The starting design was a 65-residue minibinder that laid two helices against a long, largely hydrophobic helical stretch of its target, glycerate kinase from Rhodoferax sp. AJA081-3.

Target sequence: MAYRAYGWGGIALATGGLVMWVLMHMSRMLVVLRRTTQRPVGTVASAVMLHARLARGMALLQVLALTQALGQRVDDADTPPDHESYLWTDASQATVRCSFAHGKLVHWELQRP

Starting design: MSEKEMALFIYSRMIRDLKLPLEDAKKYLKENPEDAKVTEALIKGIENFIKLFKDLKKEAEKEPD

Predicted starting complex, target first:
Amino acid sequence: MAYRAYGWGGIALATGGLVMWVLMHMSRMLVVLRRTTQRPVGTVASAVMLHARLARGMALLQVLALTQALGQRVDDADTPPDHESYLWTDASQATVRCSFAHGKLVHWELQRP
Amino acid sequence: MSEKEMALFIYSRMIRDLKLPLEDAKKYLKENPEDAKVTEALIKGIENFIKLFKDLKKEAEKEPD
Repeated sequence: MAYRAYGWGGIALATGGLVMWVLMHMSRMLVVLRRTTQRPVGTVASAVMLHARLARGMALLQVLALTQALGQRVDDADTPPDHESYLWTDASQATVRCSFAHGKLVHWELQRP
Repeated sequence: MSEKEMALFIYSRMIRDLKLPLEDAKKYLKENPEDAKVTEALIKGIENFIKLFKDLKKEAEKEPD
């Protein structure tokens, strides 16, 4: 009996939901990026601790919240456009390479010096 | 990180993060034609945001740092 009410009400809800999602997602990015601007690119406090805390399916922003620094991009010409790889190095020269597919973490590897 | 670098990162991530919802909405449209009016409005909204962020990224790339 309320199927006619979904017309313009439904469009308003969908549009409002989209706008809110965009604003919330941008706000989350700003908060995380402000925290990462104070550390050198490609650095992390502990590669071993980072490797231990990572999980499959984490978004890049979740990983940045752990590292508090942007990763060094390690894409080459044969990297698919929906994939990206980043490298973090700690003070002991241990590294973690994180590979993302479709914005989700699918592989991470610790390498000790 | 400069303001230019932060803006470029944000715009690039928004473009990337909107592509999956766009494809999901297109699939939903095919499967639910009775909701076509609302679903088409959502698809256009997502496409408009992608275009907006592409335009913003292009303008930010022109900023001198």

On the binder's first helix, Met6, Phe9, Ile10, Met14 and Leu18 covered the target from Trp21 to Leu33. Binder Arg13 and Arg16 formed salt bridges with target Glu84, and binder Asp17 hydrogen-bonded to target His25. The second helix, from Lys37 to Phe53, followed the target from Gly10 to Met26. All structures and changes in binding described here were computed, not measured, and reflect how a model judged each variant's predicted interface.

Trial 1 combined Ile10Met and Leu20Tyr in the binder. Ile10 had rested against target Met26, Met29, Leu30 and Leu33, while Leu20 had no steady partner. The variant was a better predicted binder and became the running best. Met10 kept only the methionine contacts, Tyr20 reached target Asp82 and His102, and binder Arg16 settled against target Glu84. The larger aromatic side chain may have helped by extending the interface onto the target's loops, although the two substitutions were not separated.

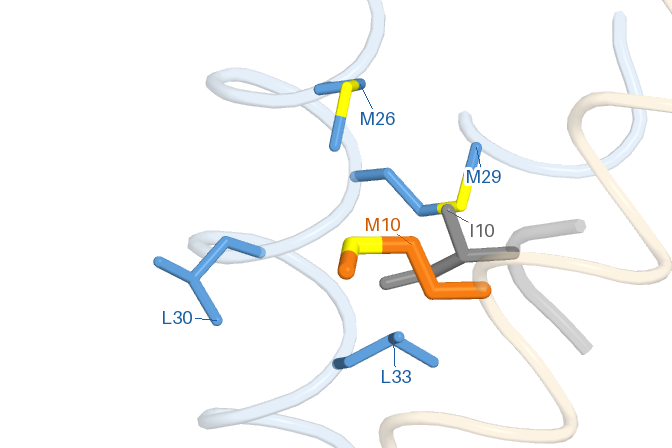
Ile10Met beside target Met26, Met29, Leu30 and Leu33, with the old side chain in gray, the new one in orange and the target's residues in blue. The close-ups each come from a single predicted structure, whose polar contacts are dashed; the description keeps to bonds found in a majority of the models.

Trial 2 introduced Asp17Arg and Ile46Val. Asp17 had hydrogen-bonded to target His25, and Ile46 had touched target Leu18. The pair was predicted to weaken binding greatly and was discarded. The model could no longer place the binder with confidence. Arginine cannot accept a hydrogen bond as aspartate does, and valine offers less surface than isoleucine, so either could have contributed.

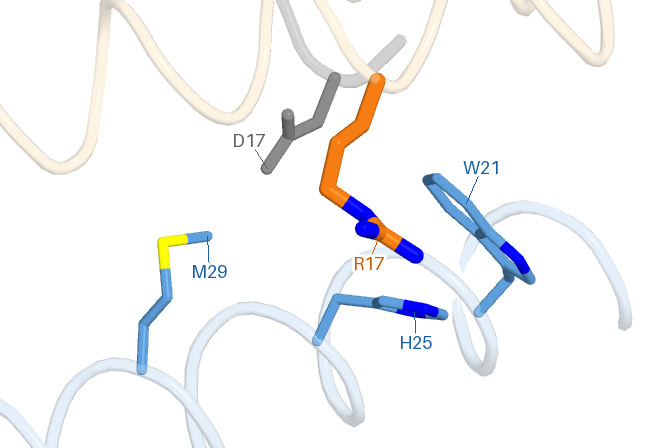
Asp17Arg with target Trp21, His25 and Met29.

Trial 3 made Arg16Phe, Leu18Asp, Lys37Arg and Phe49Leu. Arg16 had engaged target Glu84 and the Pro81 backbone, binder Leu18 had met target Trp21, Lys37 had met target Ile11, and Phe49 had covered target Leu18, Val19 and Val22. This variant was far less likely to bind, by the model, and the running best stood. No reliable pose emerged. Placing a carboxylate against the tryptophan was one plausible cause among several.

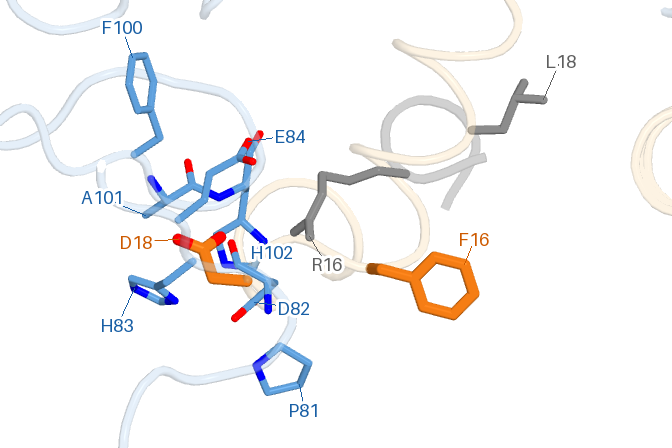
Arg16Phe and Leu18Asp, overlaid on the earlier pose, with target Pro81 to Glu84 and Phe100 to His102.

Trial 4 tested Phe49Tyr alone, adding a hydroxyl to the ring that lay on target Leu18, Val19 and Val22. Predicted binding was about the same, so phenylalanine stayed. Tyr49 retained target Leu18 and Val22 but not Val19, which suggested that either aromatic ring could cover this patch adequately.

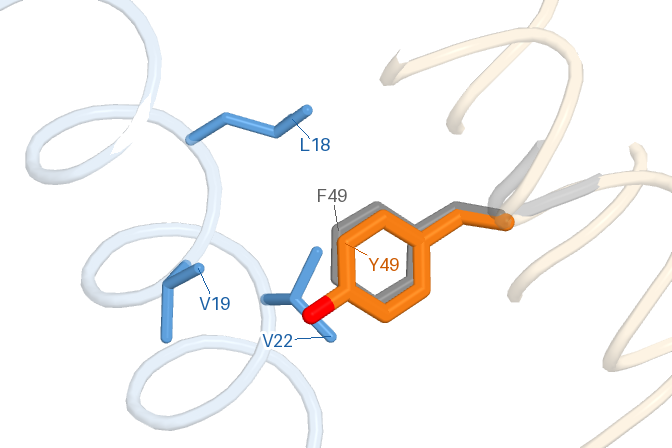
Phe49Tyr with target Leu18, Val19 and Val22.

In trial 5, Leu42Glu and Phe53Pro altered the second helix, where Leu42 had contacted target Leu18 and Phe53 had contacted target Val22 and Met26. The result was a much poorer predicted binder and was not kept. Its position on the target was uncertain. Glutamate brought charge to a hydrophobic surface, while proline removed an aromatic ring and tends to disrupt helices; both were likely liabilities.

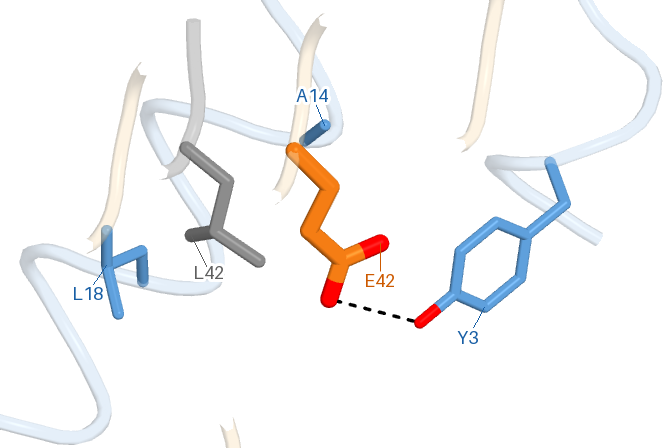
Leu42Glu with target Tyr3, Ala14 and Leu18.

Trial 6 made the single substitution Pro21Met, at a first-helix position with no lasting target contact. It was predicted to strengthen binding greatly and was carried forward. Met21 lay against target Trp21, and binder Asp24 gained a hydrogen bond to target His102, although binder Asp17 lost its packing against target His25. Methionine probably supplied a flexible hydrophobic partner for the indole ring, and removing proline may also have made the helix more regular.

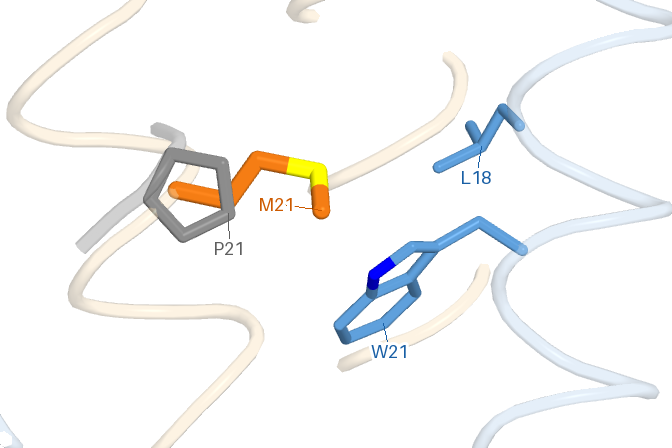
Pro21Met with target Leu18 and Trp21.

Trial 7 made Asp24Asn, changing the residue that now hydrogen-bonded to target His102. By the model, the variant was far less likely to bind, and Asp24 was retained. Asn24 found no steady partner, binder Arg16 lost its bond to the target Pro81 backbone, and binder Tyr20 lost contact with target Gly103. Because the two side chains are similar in size, the carboxylate itself appeared to help hold this region against the target's loops.

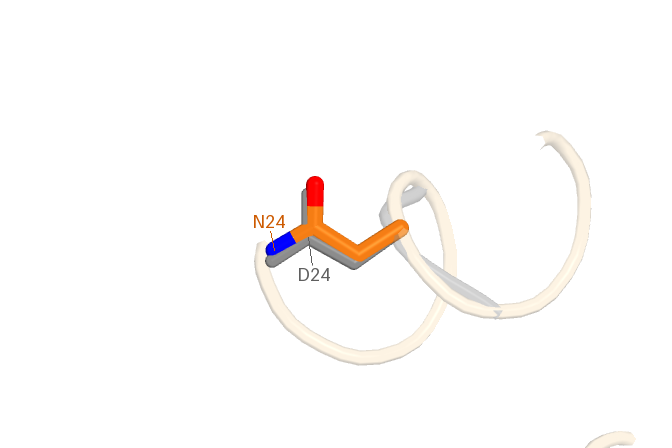
Asp24Asn, with the old binder overlaid on the new pose.

Trial 8 paired Leu18Glu with Glu34Gly. Binder Leu18 had leaned on target Trp21, whereas Glu34 sat in a loop without a regular target contact. The pair gave a far poorer predicted binder and was dropped. The model found no dependable arrangement of the complex. As in trial 3, an acid had replaced a hydrophobic partner of the tryptophan, though added loop flexibility from glycine could also have mattered.

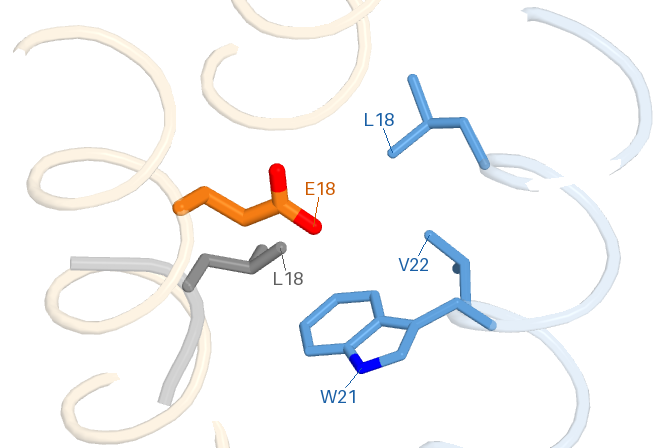
Leu18Glu in the binder, with target Leu18, Trp21 and Val22.

Trial 9 brought together Glu3Asp, Phe9Ile, Leu42Phe and Asp65Asn. Phe9 had touched target Leu33, Leu64 and Leu70, Leu42 had touched target Leu18, and the other two had no steady contacts. The variant was more likely to bind, by the model, and all four substitutions entered the running best. Ile9 kept only target Leu33, while Phe42 spanned target Ala14 and Leu18. Asp3 and Asn65 remained unengaged, and binder Glu23 gained a hydrogen bond to target His102. The phenyl ring may have filled space beside the small alanine, but its contribution was not isolated.

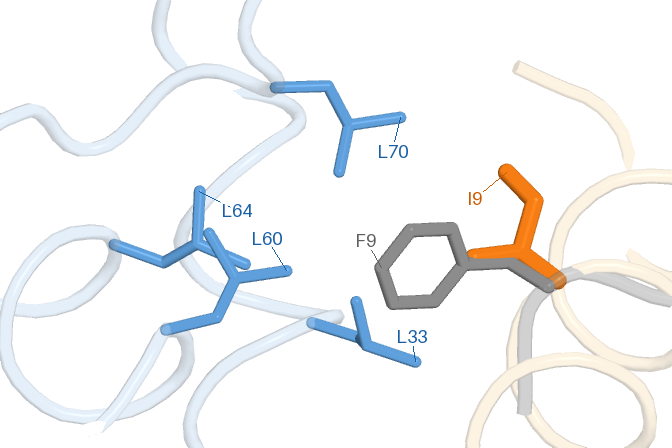
Phe9Ile with target Leu33, Leu60, Leu64 and Leu70.

Trial 10 comprised Met10Leu, Met21Gln, Asp24Gln and Val38Ile. Met10 had contacted target Met26, Met29 and Leu30; Met21, target Trp21; Asp24, target His102; and Val38, target Tyr6 and Gly10. These substitutions were predicted to weaken binding sharply, and none was kept. The pose was too uncertain to assign contacts. Loss of the Asp24 carboxylate, already costly in trial 7, offered one explanation, and a more polar neighbor for the tryptophan offered another.

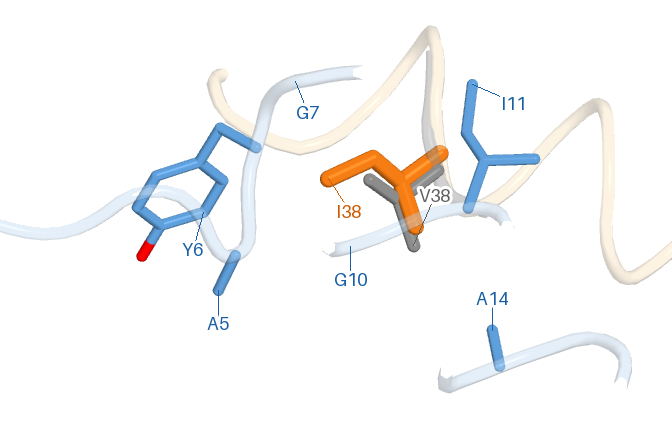
Val38Ile, overlaid on the earlier pose, with target Tyr6, Gly10, Ile11 and nearby residues.

Trial 11 tested Lys37Tyr at a position that only grazed target Ile11. Predicted binding hardly changed, and the running best kept its lysine. Tyr37 made the same marginal contact, suggesting that this position lay too near the edge of the interface for a ring to add much.

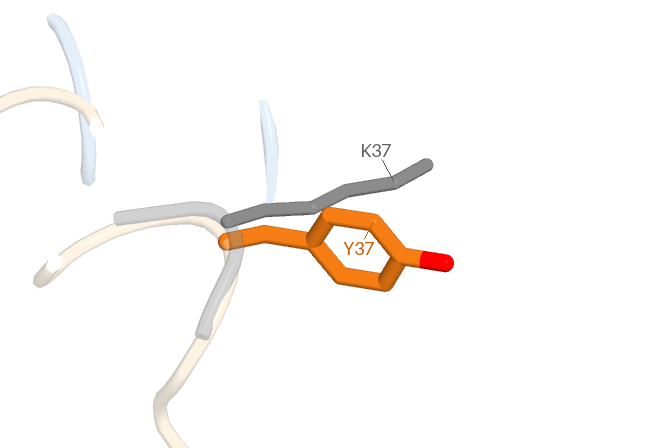
Lys37Tyr in close-up.

In trial 12, Asp35Glu lengthened a loop residue that had brushed target Tyr6. The variant was about as likely to bind, by the model, and was not adopted. Glu35 had no stable contact, and the hydrogen bond from binder Glu23 to target His102 disappeared. Neither lost interaction therefore seemed important.

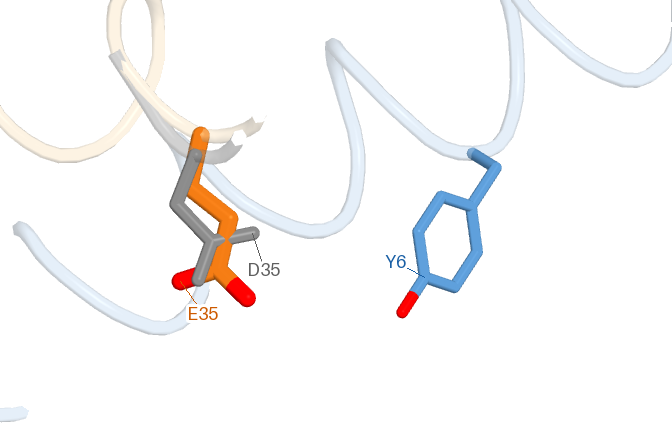
Asp35Glu with target Tyr6.

Trial 13 combined Met1Tyr, Arg13Val, Lys37Tyr and Phe42Glu. Met1 had touched target Thr37, and Arg13 had lain along target Met29 and Leu60 while pairing with Glu84. Lys37 had skimmed target Ile11, and Phe42 had covered target Ala14 and Leu18. This was a much poorer predicted binder, leaving the running best unchanged. It could not be placed reliably. Since Lys37Tyr alone had been neutral, the lost salt bridge and the charge at position 42 were likelier causes.

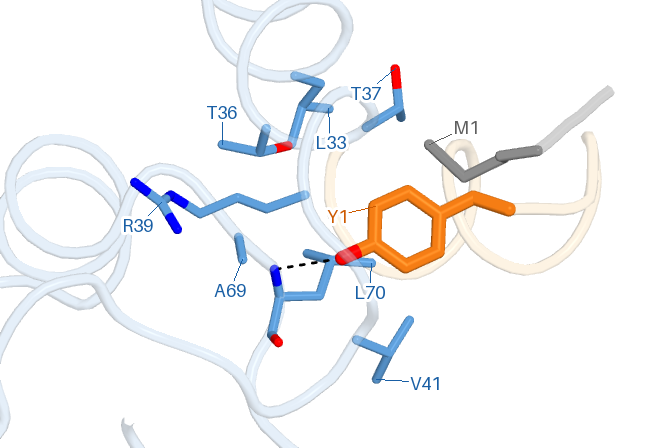
Met1Tyr with target Leu33, Thr37, Leu70 and their neighbors.

Trial 14 made Arg13Lys, Arg16Lys, Asp24His and Phe42Ile. Both arginines had paired with target Glu84, and Arg16 had also bonded to the backbone of target Pro81 and His83. Asp24 had engaged target His102, and Phe42 target Ala14 and Leu18. Binding was predicted to be far weaker, and the set was rejected. No convincing pose remained, even though both positive charges were preserved. Lysine may have reproduced arginine's hydrogen bonds poorly, but losing the acid at 24 or the ring at 42 could equally have been responsible.

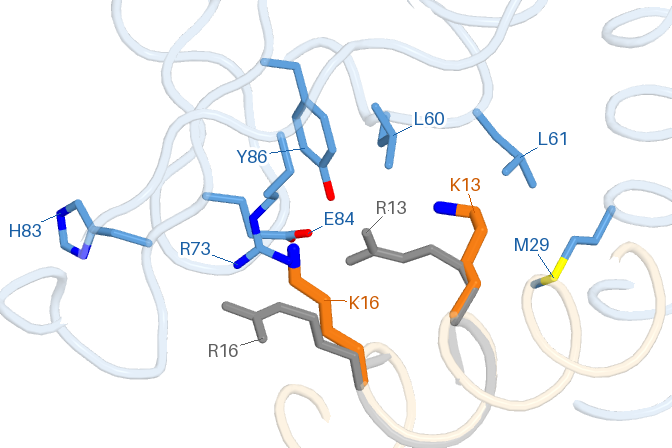
Arg16Lys and Arg13Lys, overlaid on the earlier pose, with target residues including Met29, Leu60, Arg73 and Glu84.

Trial 15 introduced Arg16His, Leu18Asn, Phe42Val and Gly45Arg. Arg16 had engaged target Pro81, His83 and Glu84, and binder Leu18 had met target Trp21. Phe42 had rested on target Ala14 and Leu18, the latter also lightly touched by binder Gly45. The model rated the variant much less likely to bind, and it was set aside. Its placement was unresolved. Reduced hydrophobic contact on both helices, or a bulky charge in the space left by glycine, may have been to blame.

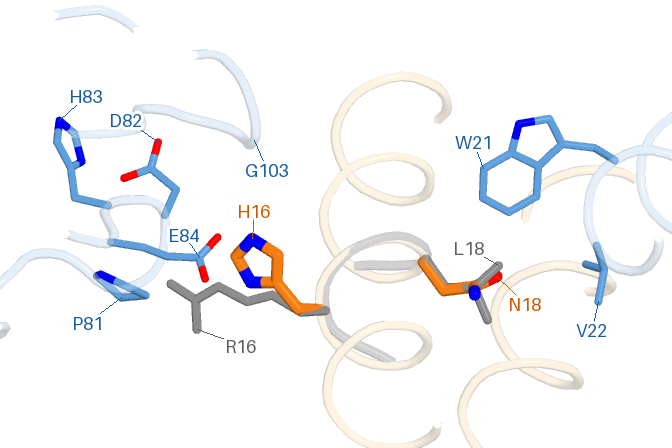
Arg16His and Leu18Asn, overlaid on the earlier pose, with target Trp21, Val22, Pro81 to Glu84 and Gly103.

Trial 16 tested Tyr20Phe alone. Tyr20 had nestled against target Asp82, His102 and Gly103, hydrogen-bonding to target Glu84 and, through a backbone bond, to His102. The substitution was predicted to weaken binding greatly, so tyrosine stayed. Phe20 scarcely reached target His102, and binder Glu23 lost its bond to that residue. The hydroxyl, which had made little difference at position 49, apparently anchored the ring here through target Glu84.

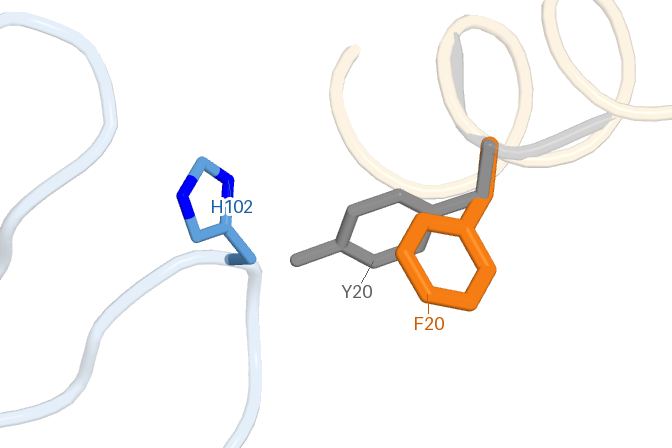
Tyr20Phe with target His102, the old binder overlaid on the new pose.

Trial 17 paired Lys37Val with Phe53Val. Lys37 had made glancing contact with target Ile11, and Phe53 had lain on target Val22 and Met26. The outcome was a far poorer predicted binder, which was not retained. The model settled on no clear pose. Valine was probably too short to replace the ring, and two additional beta-branched residues may have destabilized the second helix.

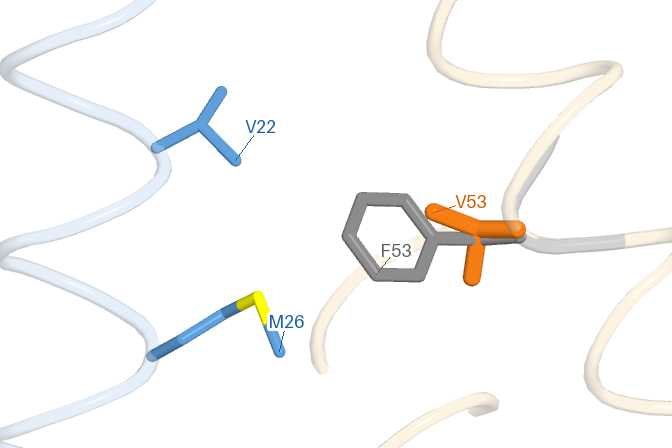
Phe53Val, overlaid on the earlier pose, with target Val22 and Met26.

Trial 18 combined Arg16Ile and Asp35Phe. Arg16 had formed a salt bridge with target Glu84 and bonded to the backbone of Pro81 and His83, while lying near the like charge of target Arg73. Asp35 had just reached target Tyr6. The pair was predicted to strengthen binding and joined the running best. Ile16 only grazed target Glu84 and Phe35 had no steady contact, so the new contacts did not explain the gain. Relief of charge repulsion may have contributed; earlier replacements of Arg16 had all come with other substitutions that could have masked such a benefit.

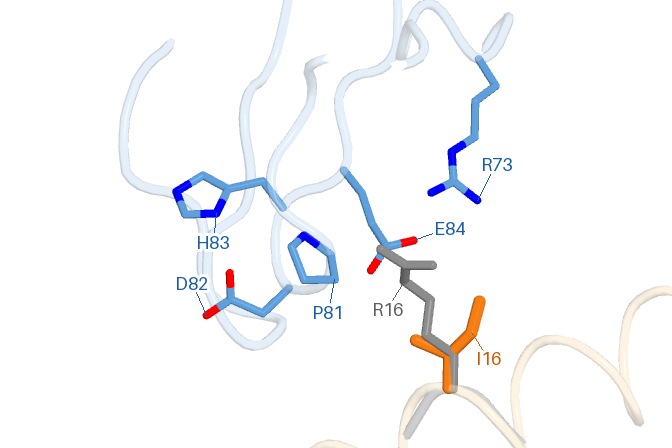
Arg16Ile with target Arg73 and Pro81 to Glu84.

Trial 19 made Met10Ile, restoring the starting residue, together with Arg13Glu. Met10 had touched target Met26, Met29 and Leu30, and Arg13 had contacted target Met29 and Leu60 and paired with Glu84. The variant was far less likely to bind, by the model, and was discarded. The pose shifted, with Ile10 on target Met26, Leu30 and Leu33. Glu13 still touched target Met29 and Leu60 but formed no salt bridge, and binder Tyr20 lost its contacts with target Asp82, Glu84 and His102. Charge reversal beside target Glu84 was the likelier cause, since isoleucine had been accommodated in the starting design.

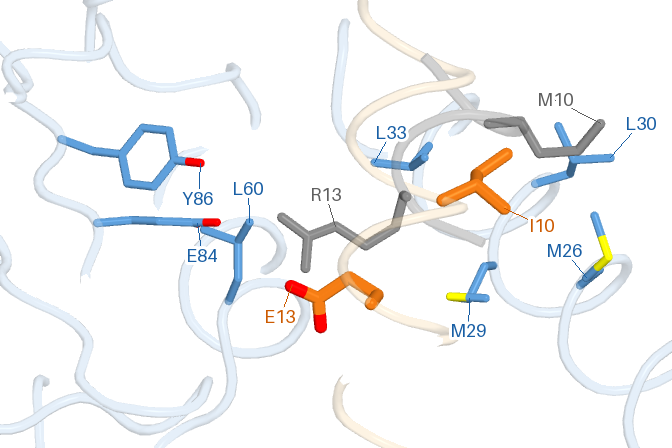
Met10Ile and Arg13Glu with target Met26, Met29, Leu30, Leu33, Leu60, Glu84 and Tyr86.

The best design overall came from trial 18 and was a far better predicted binder than the start, with a confidently modelled interface. It carried Glu3Asp, Phe9Ile, Ile10Met, Arg16Ile, Leu20Tyr, Pro21Met, Asp35Phe, Leu42Phe and Asp65Asn.

Final design: MSDKEMALIMYSRMIIDLKYMLEDAKKYLKENPEFAKVTEAFIKGIENFIKLFKDLKKEAEKEPN

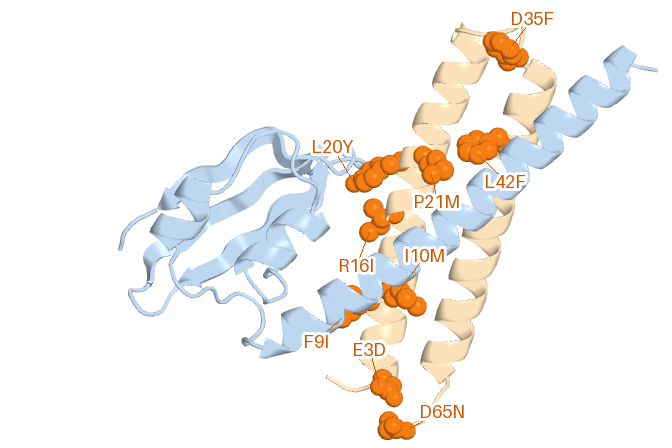
The final complex, with the target in pale blue, the binder in pale orange and the side chains that differ from the start as orange spheres.

Taken together, the predictions favored continuous hydrophobic cover of the target's helical surface. On the binder's first helix, Met10 and Met14 met the patch around target Met26 and Met29, while binder Leu18 and Met21 lay against target Trp21; methionine in place of proline at 21 was the only gain traced to a single substitution. On the second helix, large nonpolar side chains at 42, 46, 49 and 53 covered target Ala14 to Met26, with phenylalanine or tyrosine serving at 49.

Beside that surface, the predictions favored specific polar groups: tyrosine at 20 and probably arginine at 13 to engage target Glu84, and aspartate at 24, although its bond to target His102 did not persist in the final model. The salt bridge from position 16 was dispensable, and positions 35 and 37 tolerated some change. The clearest things to avoid were removing the Tyr20 hydroxyl and neutralizing Asp24. On the weaker evidence of combined substitutions, the predictions also disfavored an acid at 13, arginine at 17, polar or charged residues at 18 and 42, and proline or valine at 53.